# Designing a minibinder against ribosomal protein uS2

The target is small ribosomal subunit protein uS2 from Malacoplasma.

Target sequence: MPKKAEAKTGSSSKTTKRTVAKKDVKAEVNETNKTAEKVSSKKVNKTANSVDTNESSSNSTPSTGSKFELSSFKEKVAEIENNILQKIKENPTITGKPFRKLVSVNKLMETGAHIGLTTRKWNPKMKKFIYTKKGNNHIIDLLHTVISLNVAYNFLLDLVKANSNSESSPVLIVGTRGKTIKNHVKEQAKRSHAFYINERWLGGTLTNFSTITKSVAKFNNLILIHKNGEINKYTKKEQVELKKKTEKYAKYFSGIRTMKELPKVIILTDPEINKIAIKEARNLGIPVIAICNTNANPDLVDYVIPANNHSIKSVYLLVGLLCDAVAEAKGLPKAFAEKKDEEILLPEVIKRKPENRRQNNHSFNKN

Starting binder sequence: MEELMELLDKVADKVDDANELILIFAEKAGPKVDEEVKEKLDEIVDESDSLHIAVEEYAQKARAEYFPMELKEEE

Structure prediction before any mutation:
């Protein structure tokens, strides 16, 4: 199937037929082979549906509602993983290359990657990625997530290896939602030697790149005068104003400071926050990888990773995995992919002081 | 104008911060409340997301229209 290699892999290369397809991939399908109909199938979503409802017994829900059903939860996770492996046996090239277990289903479920938005916020075009409704929320089919993650990983490996001779990384990572994710995008881009935009997309960054390049040059000059001491030739009032200007430019340009040519792929943590970036990339034929929650329009994205992008842990894990593909292609260490679950540390969200301390103080007072 | 763009950036940043906290609160509180309160919480999340998307899109577009003029003025 999808190799969606699509076409667009060559960035602005025309759409070949391989465009597929999610078109077909929809399918899966990514291209990679989906193949079915090669692959095709995949609307397997009924089957995917059946994979998740394989436990049709639907009991997994009750086990999440019952803390005493922990072993039942583990059995459900294993069943999902076995169904994934079975689908791969039936179509060994569904991901375009031999399947890699980049991350366990257990870890994906721990992050809440399968918990979509409320049903009223859905985009019907995401239907094939949705397993069921539970309560007021859609549940995303992790079979699709795992397959699509493999397809995107393989695409990034190939793209980055093919561009190893360029002075400019081919990868731009865009994640502008939430402080933890903004910082994580910066860290993962630096680890993988990719570019990033983490504060706010400036319209025209791709479609008006020549103007952006001029602004980046001005930013680099501001950095230079601070580093070489020329800043001290200005009055103190001017030094304050130049520092403020440097901080403003840093907000927009720190992650693209050395980007001398357009990227050949963009990775988005949230396509709904950055629709302008998607429009620009599509106008220029630049492939788009995005973490798509149930409200996204997958037709606008070349490599859809269906997952909860409202959970900090989910986005943290998925961005790390995608950046591992970039790192692996460059011979740099991986941090998330193919690691044991306990080796993957997820961010702790706001912590509160334990209430037990206060209760202990009161019981210490004795009645 | 530059001061207005900086104010808009600050508004968008504060909306983003609030949205993040609302999502964290909903994740922690949702399992602990009854159905009626949960439905209200879902509405708060949905409205916060809608506001966040609208403000960010506006900020991105406003800067796109203003930025070329800013560069010319600095020449």

All structures and binding outcomes here are computed predictions, not laboratory measurements.

## Along the binder's two helices

Q: Does the Phe67→Ile variant bind the target less well than the starting design?

A: No, it is predicted to bind better, and becomes the running best. On the binder's second helix, Phe67 rests against target Leu202 and Phe253, while isoleucine keeps only Leu202. Binder Gln60 gains a backbone hydrogen bond to target Gly203, so the smaller hydrophobic side chain may let the helix settle more snugly.

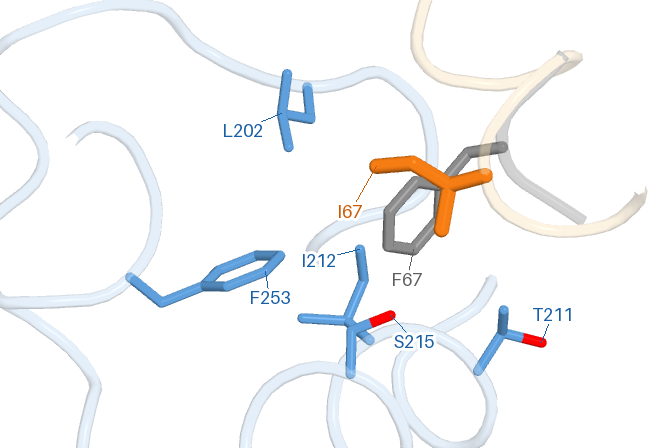
Phe67→Ile beside target Leu202 and Phe253, with the old side chain gray, the new one orange and target residues blue. Only one of the repeated predictions is pictured each time, with dashes for its possible hydrogen bonds; the text counts only contacts that most of the models share.

Q: Would the Glu27→Lys variant outcompete the running best for the target?

A: Plausibly not; they look evenly matched in the prediction, and Glu27 stays. Neither side chain at this first-helix position makes lasting contact with the target, which probably explains why reversing the charge matters little.

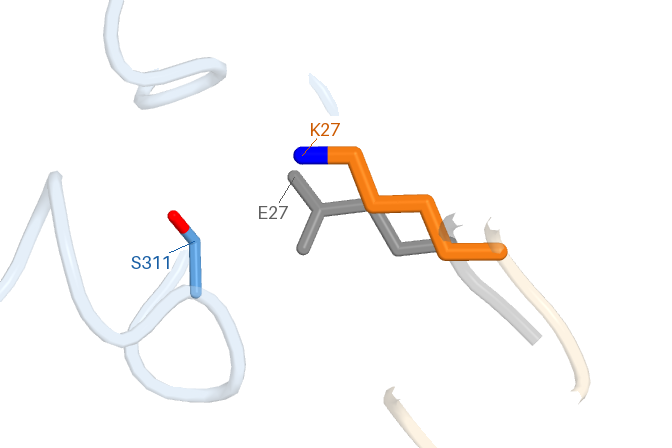
Glu27→Lys, shown with target Ser311.

Q: Is Glu2→Trp/Ala59→Tyr a neutral change as far as binding goes?

A: No, it is predicted to be detrimental, and is dropped. At the start of the first helix, tryptophan gives up Glu2's salt bridge to target Lys248. On the second, Tyr59 still touches target Arg200 and adds a hydrogen bond to target Tyr252, but the binder shifts and its Asp9 loses a bond to that same residue. Lost charge or added bulk could be responsible.

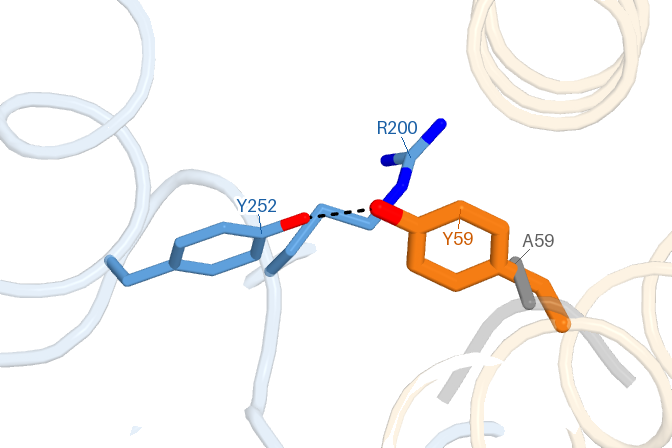
Ala59→Tyr, shown with target Arg200 and Tyr252.

Q: Asp46→Glu/Ala59→Val/Arg63→Leu would impair recognition of the target. True?

A: Not true; recognition is expected to improve, and all three second-helix substitutions carry forward. The longer Glu46 keeps contact with target Thr118 and Lys121 and adds a salt bridge to Arg120. Val59, like alanine, lies against target Arg200. Leu63 trades arginine's contact with target Leu202 for Tyr252, removing a positive charge near a lysine-rich target helix. Each could help, but this step does not separate them.

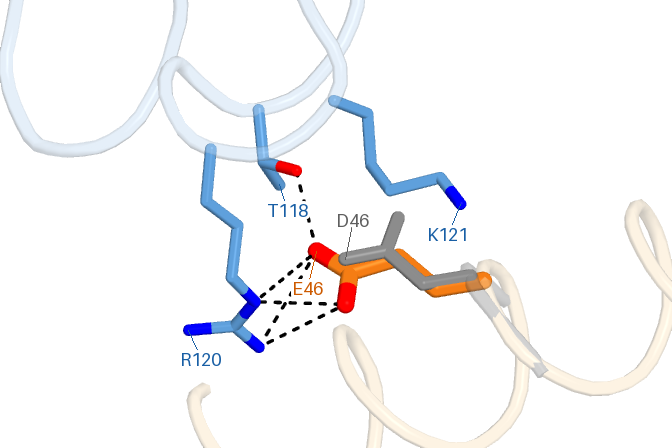
Asp46→Glu, shown with target Thr118, Arg120 and Lys121.

## The target's Arg177 loop and beyond

Q: Weaker or stronger: the binder with Asp16→Asn/Pro68→Ala?

A: Stronger, by prediction, making this the running best. On the first helix, Asn16 loses aspartate's salt bridge to target Lys182 but hydrogen-bonds to the target backbone at Thr176 as well as Gly178. Pro68 lies against target Leu202 and Thr211, whereas alanine only grazes Thr211. Replacing proline may nevertheless relieve strain in the second helix.

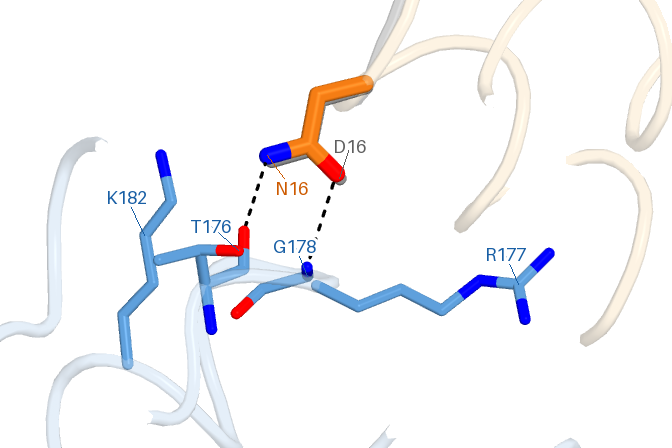
Asp16→Asn, shown with target Thr176, Gly178 and Lys182.

Q: Which label fits His52→Ile/Lys61→Thr/Glu70→His: beneficial, detrimental or neutral?

A: Detrimental, by a large predicted margin, so none is kept. In the running best's second helix, His52 touches target Arg177 and Ile273, Lys61 touches target Ile276, and Glu70 pairs with target Lys248. The variant cannot be placed reliably, so its contacts are unknown. Losing the salt bridge may contribute, but no single substitution can be blamed.

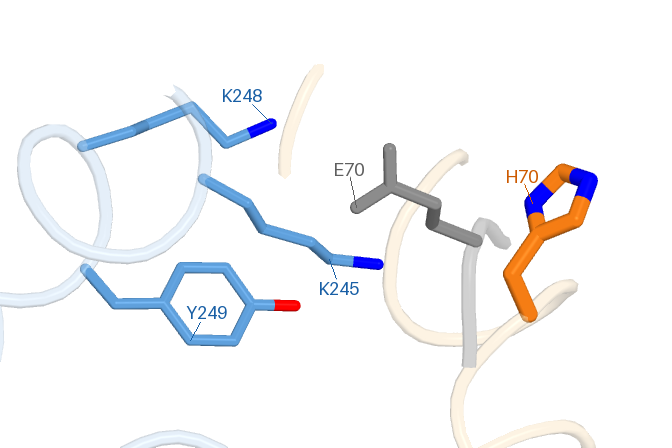
Glu70→His, with the variant laid onto the earlier design's pose beside target Lys245, Lys248 and Tyr249.

Q: Does the His52→Asp variant bind less well than the running best?

A: No, it is modelled to bind about as well, and His52 stays. Aspartate forms a salt bridge with target Arg177 but loses the contact with Ile273, while binder Asn19 loses its hydrogen bond to that arginine. Gains and losses may cancel.

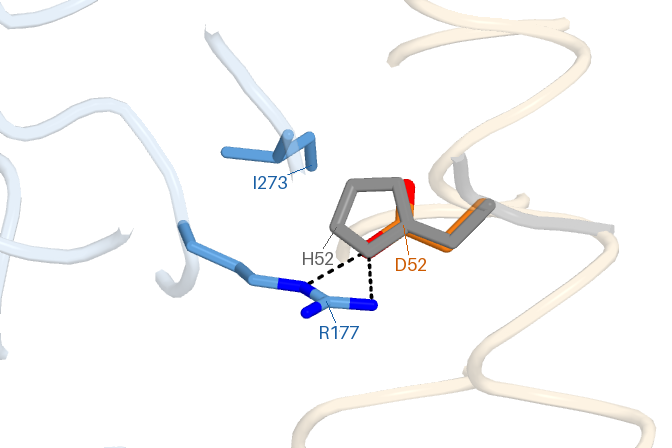
His52→Asp, shown with target Arg177 and Ile273.

Q: Would the Asp49→Asn variant outcompete the running best?

A: Plausibly not; the prediction puts them about level, and Asp49 remains. In the second helix, aspartate makes a salt bridge to target Arg177 and a hydrogen bond to target His310. Neutral asparagine only brushes both, suggesting that these attractive-looking bonds contribute little overall.

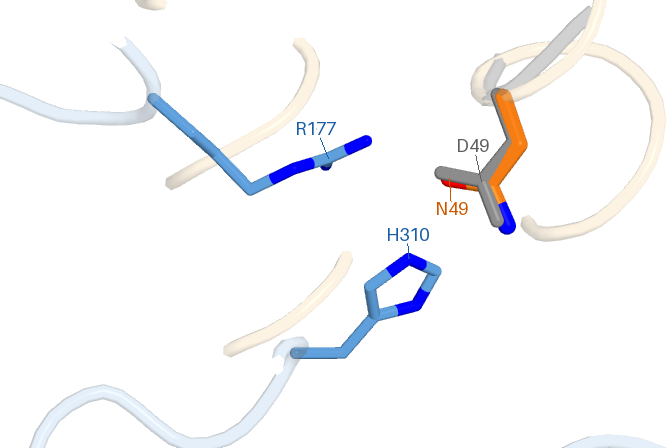
Asp49→Asn, shown with target Arg177 and His310.

Q: Is Asn16→Asp a neutral change for binding?

A: Yes, it is predicted to be neutral, so Asn16 stays. Aspartate regains the salt bridge to target Lys182 and gives up the backbone bond to Thr176. Since this step undoes half of Asp16→Asn/Pro68→Ala at no clear cost, that earlier gain probably owes more to Ala68.

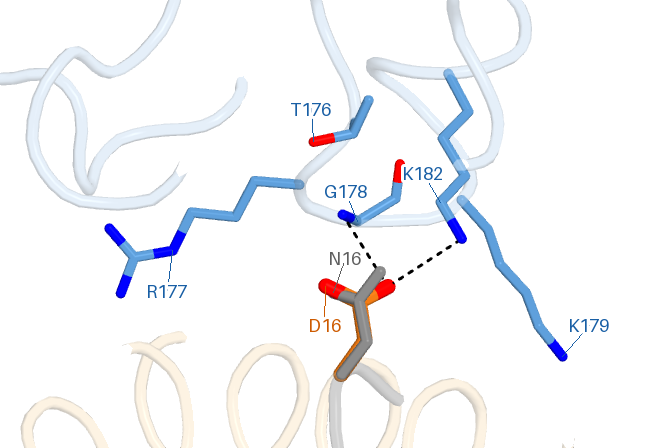
Asn16→Asp, shown with target Thr176, Gly178 and Lys182.

Q: Asn16→Gln/Asp17→Glu/Val59→Met would impair recognition of the target. True?

A: True, predicted recognition is greatly impaired, and the variant is discarded. The binder adopts a different pose in which none of these positions holds a lasting contact. Gone are Asn16's bonds to the target backbone, Asp17's salt bridge to target Lys179 and Val59's contact with target Arg200. All three side chains lengthen, so crowding is plausible, though its source is unresolved.

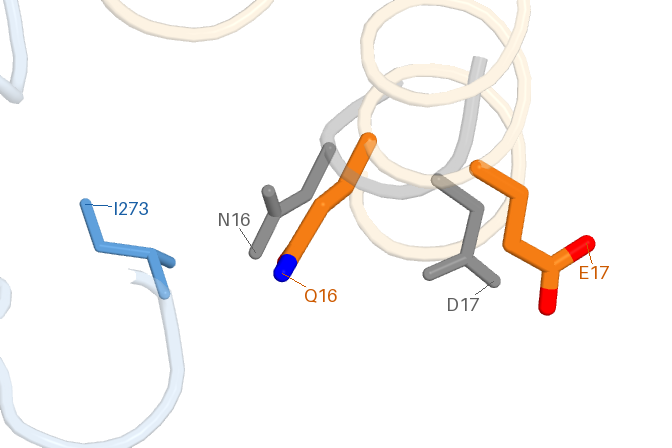
Asn16→Gln/Asp17→Glu, with the old binder laid onto the new pose and target Ile273 drawn.

## Facing target Arg200 and Ile273

Q: Weaker or stronger: the binder with Glu57→Val/Val59→Ile?

A: Neither, by prediction, and the running best stands. On the second helix, Glu57 skims target Ile276, whereas valine leans on target Lys275. Ile59 preserves the contact with target Arg200, suggesting room for a slightly larger branched side chain.

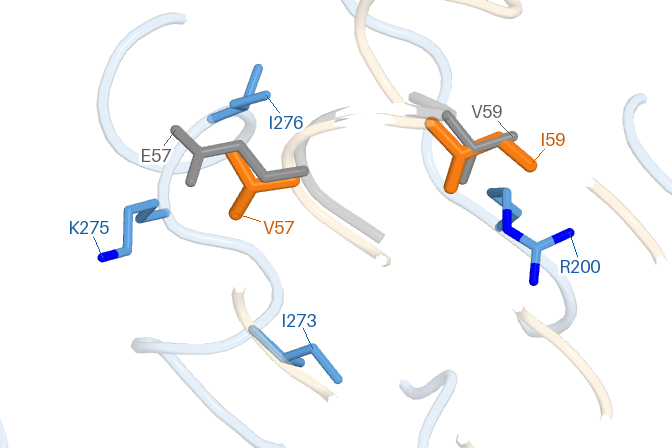
Glu57→Val/Val59→Ile, shown with target Arg200, Lys275 and Ile276.

Q: Which label fits Glu56→Gln: beneficial, detrimental or neutral?

A: Detrimental in the prediction, so Glu56 stays. Both side chains reach target Ile273 from the second helix, but glutamine reduces the salt bridge with target Arg200 to a hydrogen bond. Farther away, binder Glu39 loses its bonds to target Arg120 and Asn136. With size nearly unchanged, the charge at position 56 appears to matter.

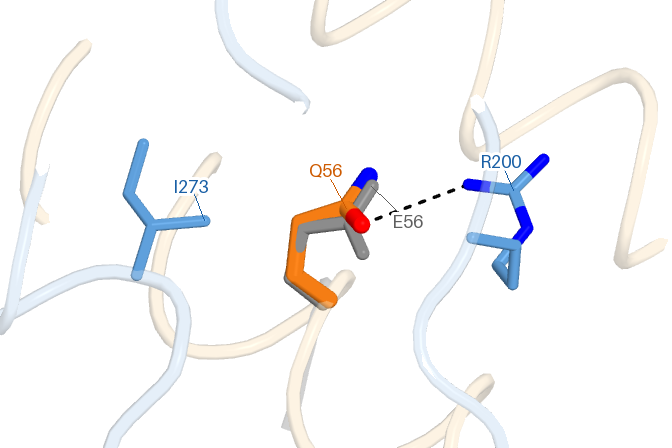
Glu56→Gln, shown with target Arg200 and Ile273.

## The interface edges and target His310

Q: Does the Lys28→Val/Ser48→Ala variant bind less well than the running best?

A: No, its computed binding is about the same, and neither substitution is kept. On the first helix, valine touches target Ile350 just as lysine does, so that contact seems not to need a charge. Position 48, on the second helix, has no steady target partner either way.

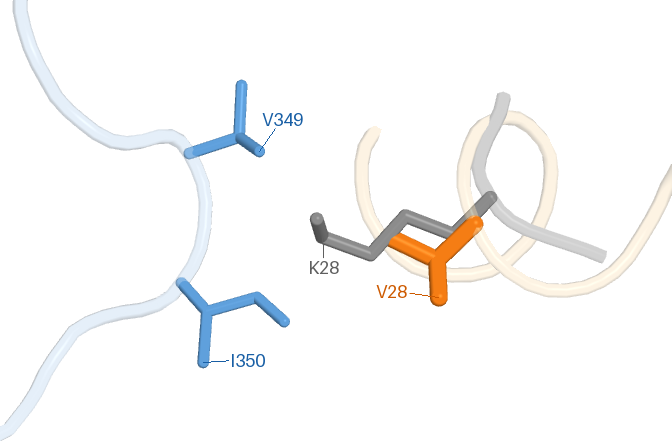
Lys28→Val, shown with target Val349 and Ile350.

Q: Would the Asp49→Glu variant outcompete the running best?

A: Plausibly not; they are predicted to be evenly matched, and Asp49 remains. Glutamate keeps the salt bridge to target Arg177 and touches target His310 without the hydrogen bond. Together with the asparagine result, this suggests a position tolerant of modest changes in length or charge.

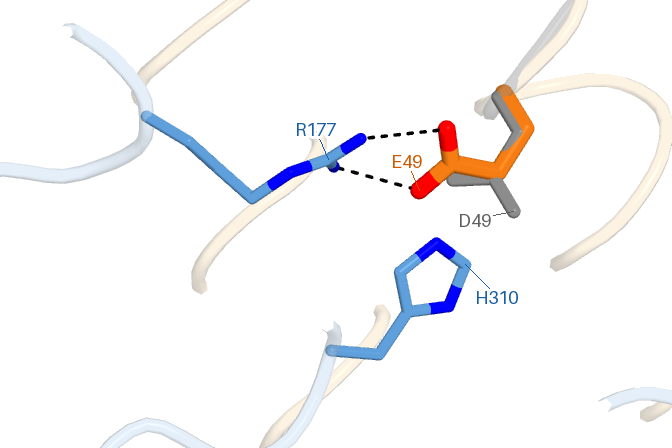
Asp49→Glu, shown with target Arg177 and His310.

Q: Is Glu6→Val a neutral change as far as binding goes?

A: No, it is predicted to be strongly detrimental, and is dropped. Early in the first helix, Glu6 only grazes target Lys244, yet the valine variant has no reliable placement. The contacts do not explain so large a loss. Valine's poor helix-forming tendency or weaker long-range attraction to target lysines might contribute.

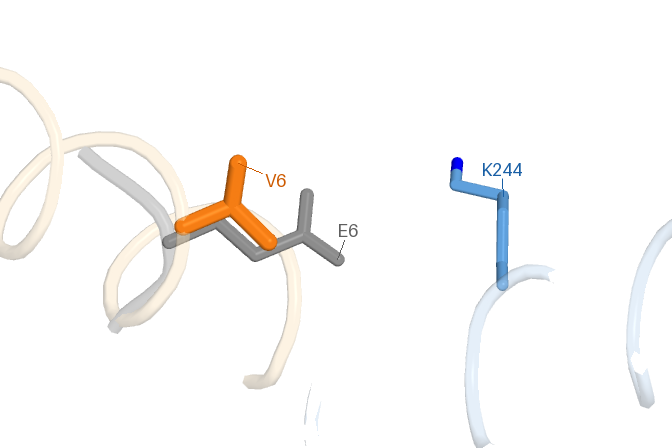
Glu6→Val, with the variant laid onto the earlier design's pose beside target Lys244.

## The whole interface

The best design carries Asp16→Asn/Asp46→Glu/Ala59→Val/Arg63→Leu/Phe67→Ile/Pro68→Ala and is predicted to bind far better than the start.

Final sequence: MEELMELLDKVADKVNDANELILIFAEKAGPKVDEEVKEKLDEIVEESDSLHIAVEEYVQKALAEYIAMELKEEE

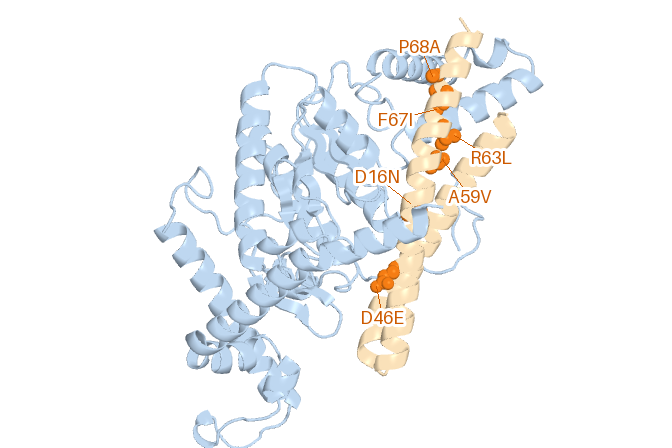
The final complex, with the target pale blue, the binder pale orange and side chains that differ from the start as orange spheres.

The predictions favor an acidic binder facing this target's arginines and lysines. Binder Asp9, Asp13 and Glu56 surround target Arg200, with the clearest evidence for keeping the charge at 56. Binder Glu46 pairs with target Arg120, and binder Glu70 with target Lys248. Gln60 on the binder supplies hydrogen bonds, as does either Asn or Asp at 16.

They also favor modest hydrophobic side chains on the second helix: Val or Ile at 59, and Leu63 and Ile67 facing the target's Leu202 and Tyr252 patch, although Leu63 is never tested alone. Alanine probably suits position 68 better than proline. Binder positions 27, 28, 48, 49 and 57 tolerate the substitutions tried, and 52 accepts Asp.

The predictions argue against valine at 6 and glutamine at 56. Tryptophan at 2, tyrosine or methionine at 59, longer side chains at 16 and 17, and His52→Ile/Lys61→Thr/Glu70→His also call for caution, though each is seen only in combination.